# Substitutions in a minibinder against NsrR

The target was the transcriptional repressor NsrR from Gammaproteobacteria.

Target sequence: MKLTTYTDFGLRALMYLASMPYGQRTSVGEIATHYDISRNHMVKVVAQLVGLGYIHAVRGKGGGIELGKPAAEINIGQVIRALESNLSGIDCNSPGCKLIKICKLQAALKVGMEAFLTAMEDFTLADLVSNRGEIIAILGIPAE

Starting binder sequence: SEDERYDEVYERFLELVRNDSDDEEEDEELEELIEAAEEMGFDEDFLDIARVFLERREERRAQ

Computed backbone of the complex, before any changes:
């Protein structure tokens, strides 16, 4: 499964923010520089994440951005669903739904996409950025 | 106080973003909020984020 560039940038922004020490803030520019992404592209996905409540633009002196809710409360599958909401890989409005083979392929693709999203819903942002990677050891991946 | 005015601008921005609509009056209010925030010295990331929301709302109405 390949995520859109937009969703990839959003997940990277969240991971960067979650990896920062508690109470620290950053800027769109710093995240963009870290990942070698244009600031204009990063600010667009950050704005969407602000609208969804995952990022706060910090008010007052100092400014910047920070996570809008605890990393343990940010569900990765739900973030992906929200960022990918306009990018369905399956169009059921197509006249081609008359063909049995096409309908079966579309159904199989929907099952696979739903299985992927459901699997990602087992993870929080905290799980992905935690150096307490005992979960990684359970999955058979070497801990860092 | 100035801190109370900062809070009012910030909270109203959050309300407009969360209740995203195609209301032209809200777009005008968002423009006014951006101008006020700029004069009050809000952070450039805040201003750019707010401008993205305004642009997206205007694009939807122009369709």
């Amino acid at each position: 499964m390949k995520l859109t560039t937009y969703t990839d940038f959003g997940l990277r922004a969240l991971m960067y923010l979650a990896s920062m020490p508690y109470g620290q803030r950053t800027s769109v520019g710093e995240i963009a520089t870290h990942y070698d992404i244009s600031r204009n592209h990063m600010v667009k996905v950050v704005a969407q994440l602000v609208g969804l409540g995952y990022i706060h633009a910090v008010r007052g002196k100092g400014g910047g951005i920070e996570l809008g809710k605890p990393a343990a409360e940010i569900n990765i599958g739900q973030v992906i669903r929200a960022l990918e909401s306009n990018l369905s890989g399956i169009d059921c409005n197509s006249p081609g739904c008359k063909l049995i083979k096409i309908c079966k392929l579309q159904a199989a693709l929907k099952v696979g996409m739903e299985a992927f999203l459901t699997a990602m819903e087992d993870f929080t942002l905290a799980d992905l950025v935690s150096n307490r990677g005992e979960i990684i050891a359970i999955l058979g991946i070497p801990a860092e | 106080s100035e801190d109370e005015r900062y809070d009012e601008v910030y909270e109203r921005f959050l309300e407009l973003v969360r209740n995203d609509s195609d209301d032209e009056e809200e777009d005008e209010e968002l423009e006014e909020l951006i101008e006020a925030a700029e004069e009050m010295g809000f952070d450039e990331d805040f201003l750019d984020i707010a401008r993205v929301f305004l642009e997206r709302r205007e694009e939807r109405r122009a369709q």

All structures and effects on binding described here were computed, not measured in a laboratory.

## Helix 3 and the loop before it

The first mutant changed aspartate 45 to glutamate, aspartate 48 to asparagine and arginine 56 to glutamate, all in the binder's helix 3. Predicted binding was far weaker, and the starting design remained the running best. Asp45 and Asp48 had formed salt bridges with target Arg39, Asp45 had hydrogen-bonded to the backbone of target Val28, and Arg56 had hydrogen-bonded to the target's Lys44 backbone and Gln48. The mutant could not be placed reliably on NsrR, perhaps because so much of this polar network was disturbed at once.

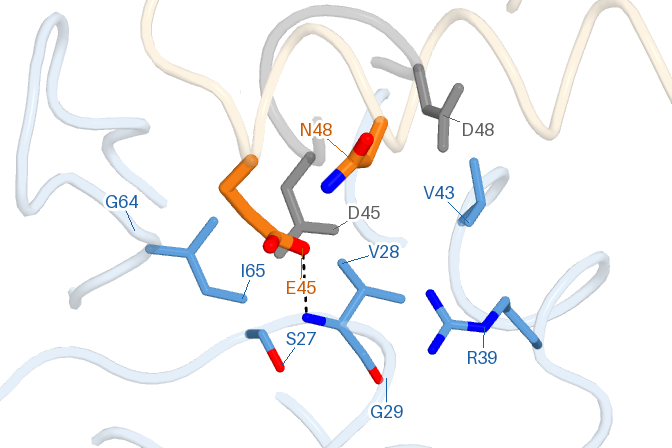
Aspartate 45 to glutamate and aspartate 48 to asparagine near target Val28 and Arg39, with old side chains gray, new ones orange and target residues blue. The close-ups each come from a single predicted structure, whose polar contacts are dashed; the text counts only contacts that most of the models share.

Next, phenylalanine 13 to tryptophan and leucine 14 to glutamine in helix 1 accompanied aspartate 43 to serine in the loop. Predicted affinity rose, making this the running best. Positions 13 and 14, previously without stable contacts, now grazed target Val50 and His56, respectively. Ser43 only brushed target Gly63 and Gly64, whereas Asp43 had packed against Gly63. Elsewhere, binder Tyr6 gained packing against target Arg59, while binder Glu11 lost its salt bridge there. These mixed changes did not clearly explain the gain.

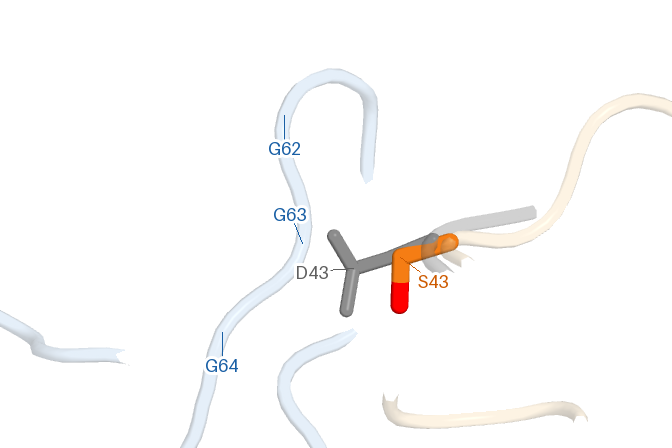
Aspartate 43 to serine beside target Gly62, Gly63 and Gly64.

## Helix 1 and the target strand

Tyrosine 10 to tryptophan and valine 17 to alanine, both in helix 1, were combined with arginine 56 to phenylalanine. The result was a poorer predicted binder and was set aside. Trp10 lay against target Ala57, Val58 and Arg59 but lacked tyrosine's hydrogen bond to the Ala57 backbone. The small Ala17 gave up most of valine's packing against target Val50 and Gly51, while Phe56 settled against target Lys44, Ala47 and Gln48. No one substitution could be blamed.

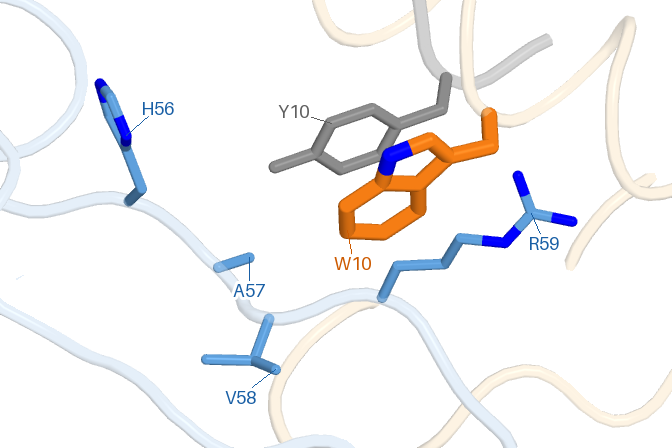
Tyrosine 10 to tryptophan beside target Ala57, Val58 and Arg59.

Tyrosine 10 to tryptophan was then tried alone. Predicted binding was essentially unchanged, and Tyr10 stayed. The larger ring again traded the hydrogen bond for broader packing along target Ala57 to Arg59, apparently an even exchange. This suggested that the preceding loss involved position 17, position 56 or the combination.

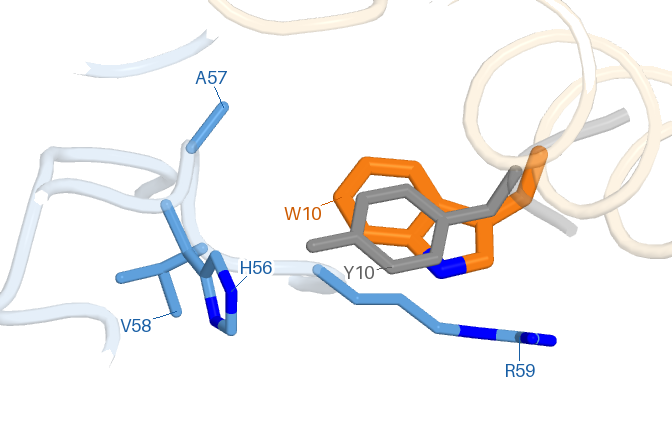
Tyrosine 10 to tryptophan, with target His56 through Arg59.

Another mutant carried tyrosine 6 to leucine and tyrosine 10 to glutamate in helix 1, with valine 52 to phenylalanine in helix 3. Predicted affinity fell, so none was kept. Leu6 still met target Arg59 but lost tyrosine's packing and hydrogen bond at target Gly60. Glu10 exchanged the hydrogen bond to target Ala57 for a salt bridge with Arg59. Phe52 kept contact with target Lys44 but shifted from target Ala47 to Val43, possibly because the ring fitted poorly where valine had sat. A new salt bridge was evidently no guarantee of improvement.

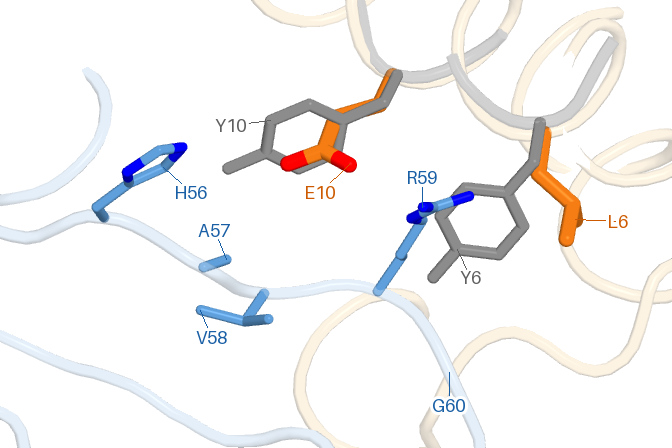
Tyrosine 10 to glutamate and tyrosine 6 to leucine near target Ala57, Arg59 and Gly60.

Aspartate 7 to proline, tyrosine 10 to leucine and valine 52 to threonine were together predicted to be strongly deleterious, and were discarded. Asp7 had formed a salt bridge with target Arg59, Tyr10 had bonded to target Ala57, and Val52 had rested against target Lys44 and Ala47. No dependable model of the new complex emerged. Proline lacks both the negative charge and a backbone amide hydrogen, so it may have distorted helix 1 as well as removing the salt bridge.

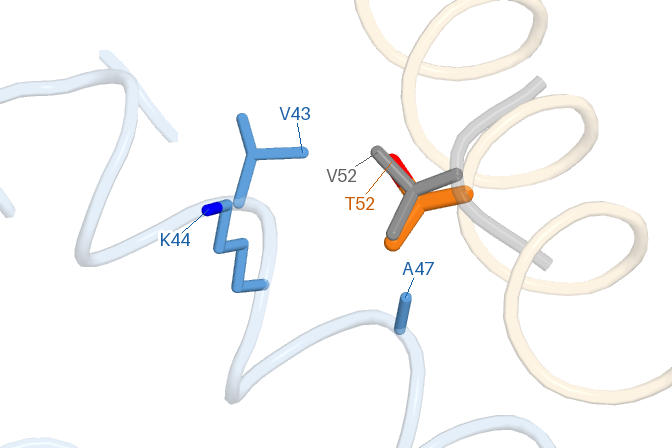
Valine 52 to threonine near target Val43, Lys44 and Ala47.

## The acidic and nonpolar stretches of helix 3

Changing aspartate 48 to serine was predicted to be neutral, and the running best stood. The salt bridge with target Arg39 became a hydrogen bond to the same residue. A charge at position 48 therefore seemed dispensable, perhaps because binder Asp45 still paired with that arginine.

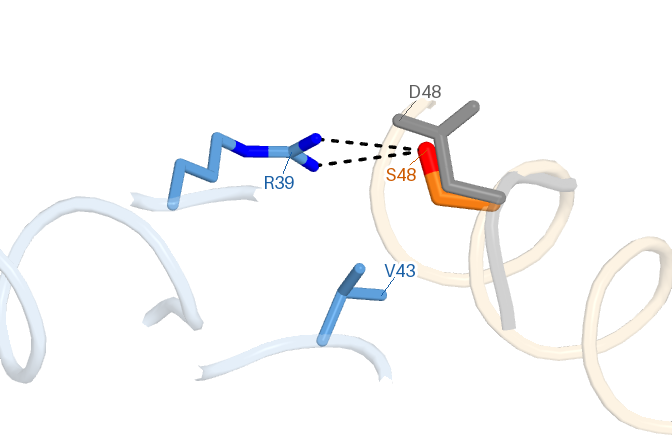
Aspartate 48 to serine beside target Arg39 and Val43.

The following mutant combined aspartate 7 to glutamate, aspartate 45 to asparagine and phenylalanine 46 to tyrosine. Predicted binding was greatly reduced, and the mutant was dropped. Its position on the target was too uncertain for new contacts to be read. Although conservative on paper, the substitutions lengthened an acid paired with target Arg59, neutralized one paired with target Arg39, and added a hydroxyl to a ring lying against target Ala57. Any of these could have spoiled a close fit.

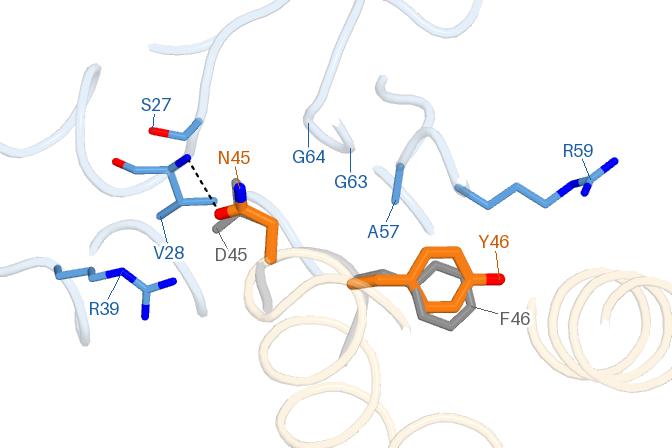
Aspartate 45 to asparagine and phenylalanine 46 to tyrosine near target Val28, Arg39 and Ala57.

Tyrosine 6 to glutamate came with phenylalanine 53 to isoleucine and arginine 56 to phenylalanine. This was a better predicted binder and became the running best. Phe53 and Arg56 had only skimmed the target, whereas Ile53 packed against target Ala47 and Val50, and Phe56 against target Ala47 and Gln48. Glu6 lost tyrosine's hold on target Gly60, but binder Ser43 gained a backbone-to-backbone hydrogen bond there. Better nonpolar coverage of the target helix was a plausible cause, although Phe56 had also appeared in a poorer mutant and could not be credited alone.

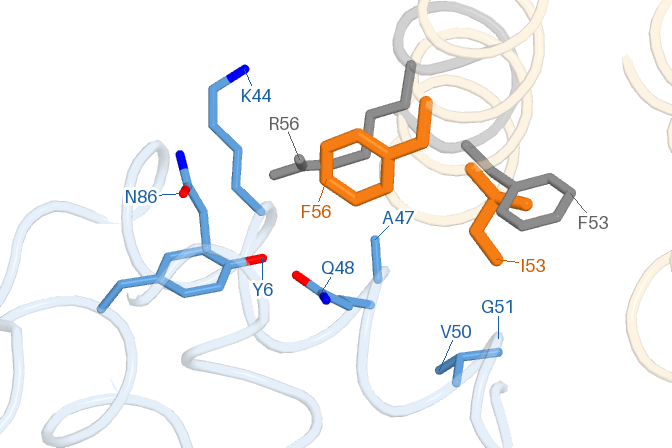
Arginine 56 to phenylalanine and phenylalanine 53 to isoleucine near target Ala47, Gln48 and Val50.

## Contacts with the target's glycine-rich loop and helix

In the binder's loop, phenylalanine 42 to tryptophan was the sole substitution. Predicted binding was stronger, and Trp42 joined the running best. Phenylalanine had packed only against target Arg59, while tryptophan also reached Gly60. Because glycine leaves its backbone exposed, the broader ring probably found a flat surface to cover.

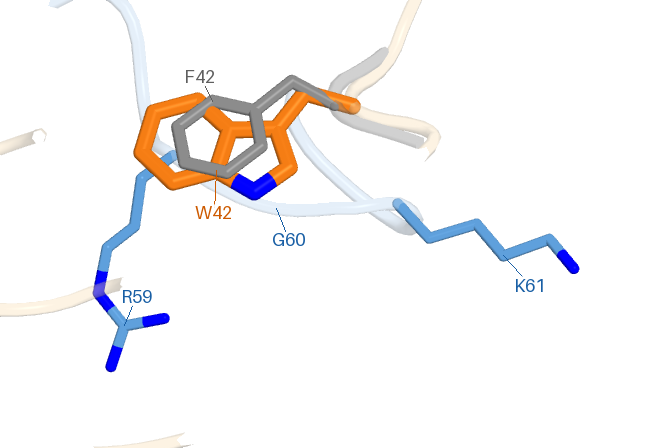
Phenylalanine 42 to tryptophan beside target Arg59, Gly60 and Lys61.

With tyrosine 10 to tryptophan, tryptophan 13 to phenylalanine and valine 52 to threonine, predicted affinity fell, and the running best was retained. Position 10 lost its hydrogen bond to target Ala57, position 13 lost light contact with target Val50 and Ala57, and Thr52 kept valine's partners. A salt bridge that binder Glu6 made with target Arg59 in the running best also disappeared.

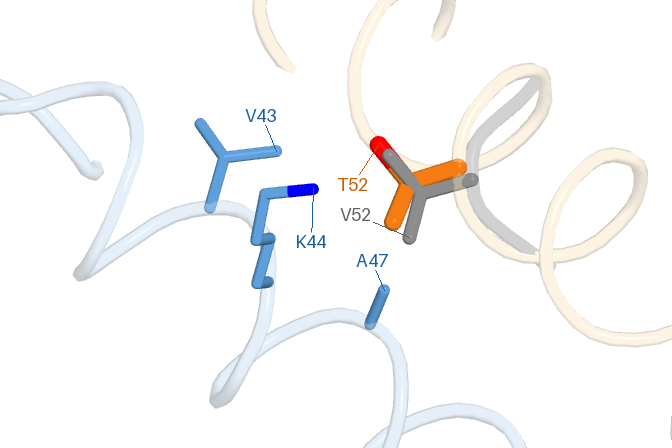
Valine 52 to threonine, with target Val43, Lys44 and Ala47.

Isoleucine 49 to leucine, in helix 3, left predicted binding about the same and was not adopted. Both isomers touched target Val46 and Ala47, but leucine reached target Val28 and Val43 instead of Val50 and Ala57. This hydrophobic patch seemed broad enough to accept either shape.

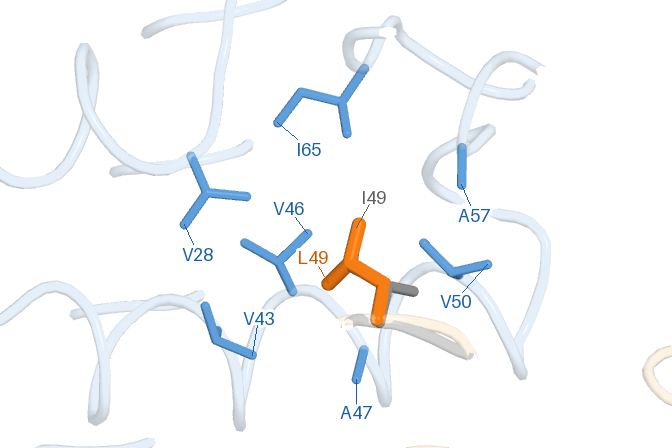
Isoleucine 49 to leucine among target Val28, Val43, Val46, Ala47, Val50 and Ala57.

On its own, valine 52 to threonine was predicted to be neutral, so Val52 remained. Threonine has nearly the same branched shape and likewise rested against target Lys44 and Ala47. Since Trp10 had also been neutral, albeit in an earlier background, the loss when both accompanied Phe13 pointed to position 13 or to a combined effect.

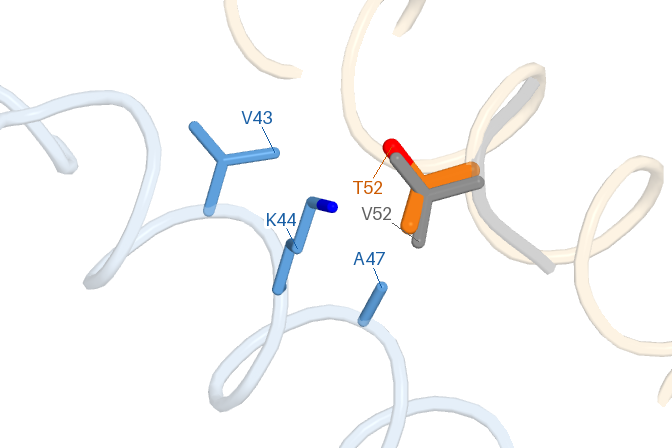
Valine 52 to threonine beside target Lys44 and Ala47.

Arginine 18 to glutamine, in helix 1, made no appreciable difference to predicted affinity and was not carried forward. Arginine had no lasting contact, and glutamine only grazed target Val50 and Gly53, consistent with a position at the rim of the interface.

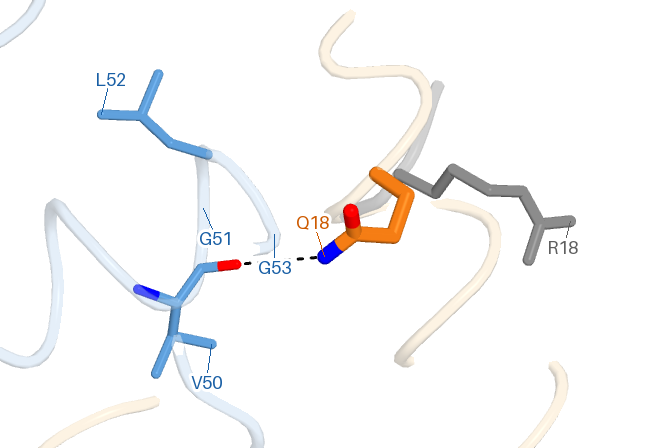
Arginine 18 to glutamine near target Val50 and Gly53.

## Around the junction of the loop and helix 3

Glycine 41 to asparagine in the loop was joined by phenylalanine 46 to methionine and valine 52 to alanine. Predicted binding was reduced, and the running best held. Asn41 lost glycine's faint contact with target Lys61, Met46 extended from target Ala57 to Val58 and Arg59, and the shorter Ala52 no longer reached target Ala47. Binder Trp42 and Ser43 both lost their contacts with target Gly60, so a shifted loop and thinner packing may each have contributed.

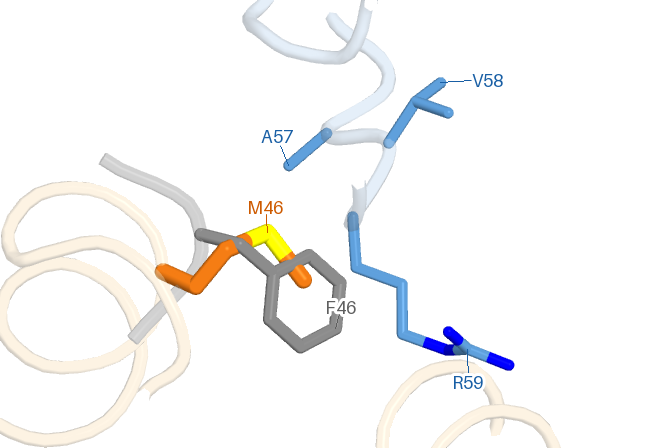
Phenylalanine 46 to methionine beside target Ala57, Val58 and Arg59.

Valine 17 to histidine, aspartate 45 to isoleucine and aspartate 48 to glutamate gave a much poorer predicted binder, which was rejected. His17 stayed peripheral, and Glu48 preserved the salt bridge with target Arg39. Ile45 touched target Ser27 and Gly64, but its hydrocarbon side chain could neither pair with Arg39 nor hydrogen-bond to the target's Val28 backbone. That was a likely cost, though binder Tyr10 also lost its bond to target Ala57, and Trp42 its packing against target Gly60.

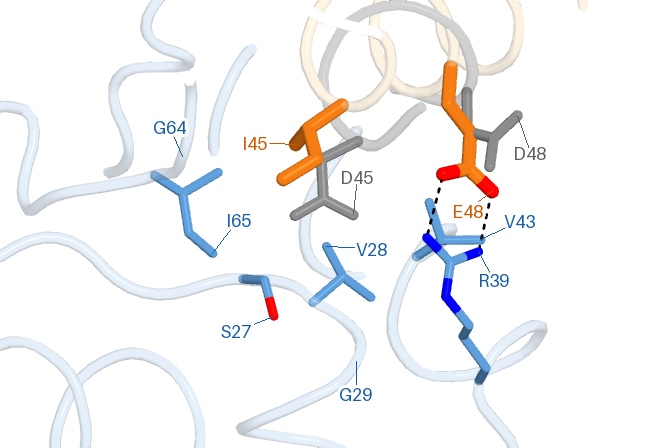
Aspartate 45 to isoleucine and aspartate 48 to glutamate near target Ser27, Val28 and Arg39.

In helix 3, glutamate 44 to phenylalanine, aspartate 45 to glutamate and phenylalanine 46 to leucine were made together. Predicted affinity fell sharply, and none was retained. Phe44 leaned against target Arg39, while Glu45 kept the hydrogen bond to target Val28 but lost the Arg39 salt bridge. Leu46 moved from target Ala57 to Val58 and Arg59, and the binder's loop again lost its hold on target Gly60. Keeping the charge at position 45 had not preserved the ion pair, suggesting that side-chain length or the neighboring residues mattered too.

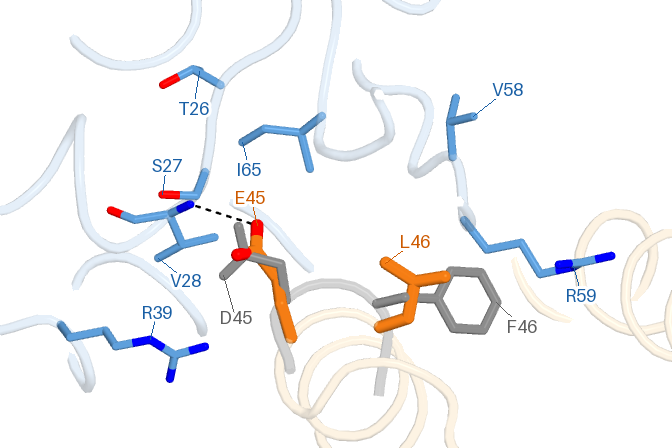
Aspartate 45 to glutamate and phenylalanine 46 to leucine near target Val28, Arg39, Val58 and Arg59.

Tryptophan 42 to glutamine, tried alone, was predicted to be deleterious, so Trp42 stayed. Glutamine still met target Arg59 but replaced the packing against target Gly60 with a hydrogen bond to its backbone. Binder Ser43 lost its own bond to Gly60, and binder Phe46 lost contact with target Ala57. Since tryptophan outperformed both phenylalanine and glutamine, this site appeared to reward a broad aromatic surface.

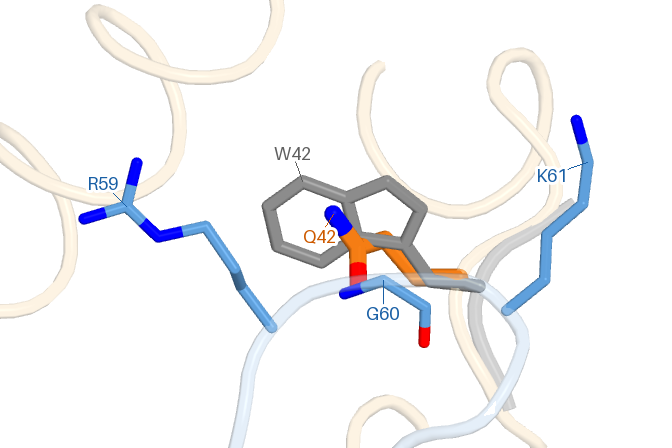
Tryptophan 42 to glutamine beside target Arg59, Gly60 and Lys61.

## The whole interface

The overall best design was the mutant that introduced Trp42, which also carried Glu6, Trp13, Gln14, Ser43, Ile53 and Phe56. Its predicted binding was far stronger than that of the starting design, and its interface was modelled with confidence.

Final binder sequence: SEDEREDEVYERWQELVRNDSDDEEEDEELEELIEAAEEMGWSEDFLDIARVILEFREERRAQ

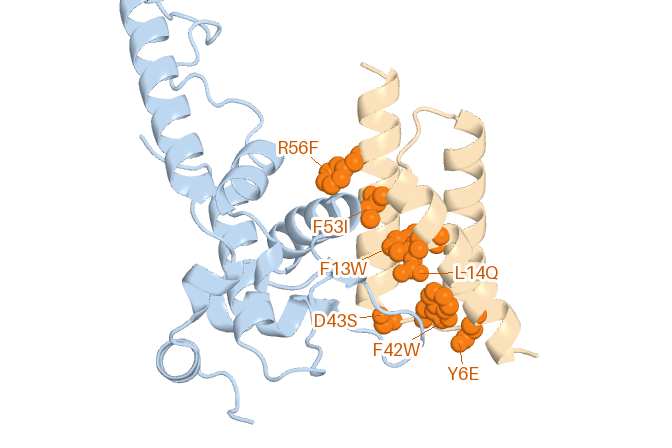
The final complex, with the target pale blue, the binder pale orange and side chains that differ from the start as orange spheres.

Around the target's Ala57, Arg59 and Gly60, the predictions favored a binder with tryptophan at 42, the only gain traced to a single substitution, and tyrosine or tryptophan at 10. Acids at 6 and 7, the Ser43 backbone and Phe46 completed that contact. Against the target helix around Ala47, they favored isoleucine or leucine at binder position 49 and a small branched residue at 52, along with Ile53 and Phe56, which arrived as part of a group. Facing target Val28 and Arg39, they favored aspartate at binder position 45, while 48 also accepted serine.

The predictions argued most strongly against replacing the binder's Asp45 or Asp7: every mutant that did so fared far worse, even with glutamate, although each carried other substitutions. They also disfavored glutamine at 42 and, on the weaker evidence of combined substitutions, replacing Phe46 or placing a much larger or smaller residue at 52.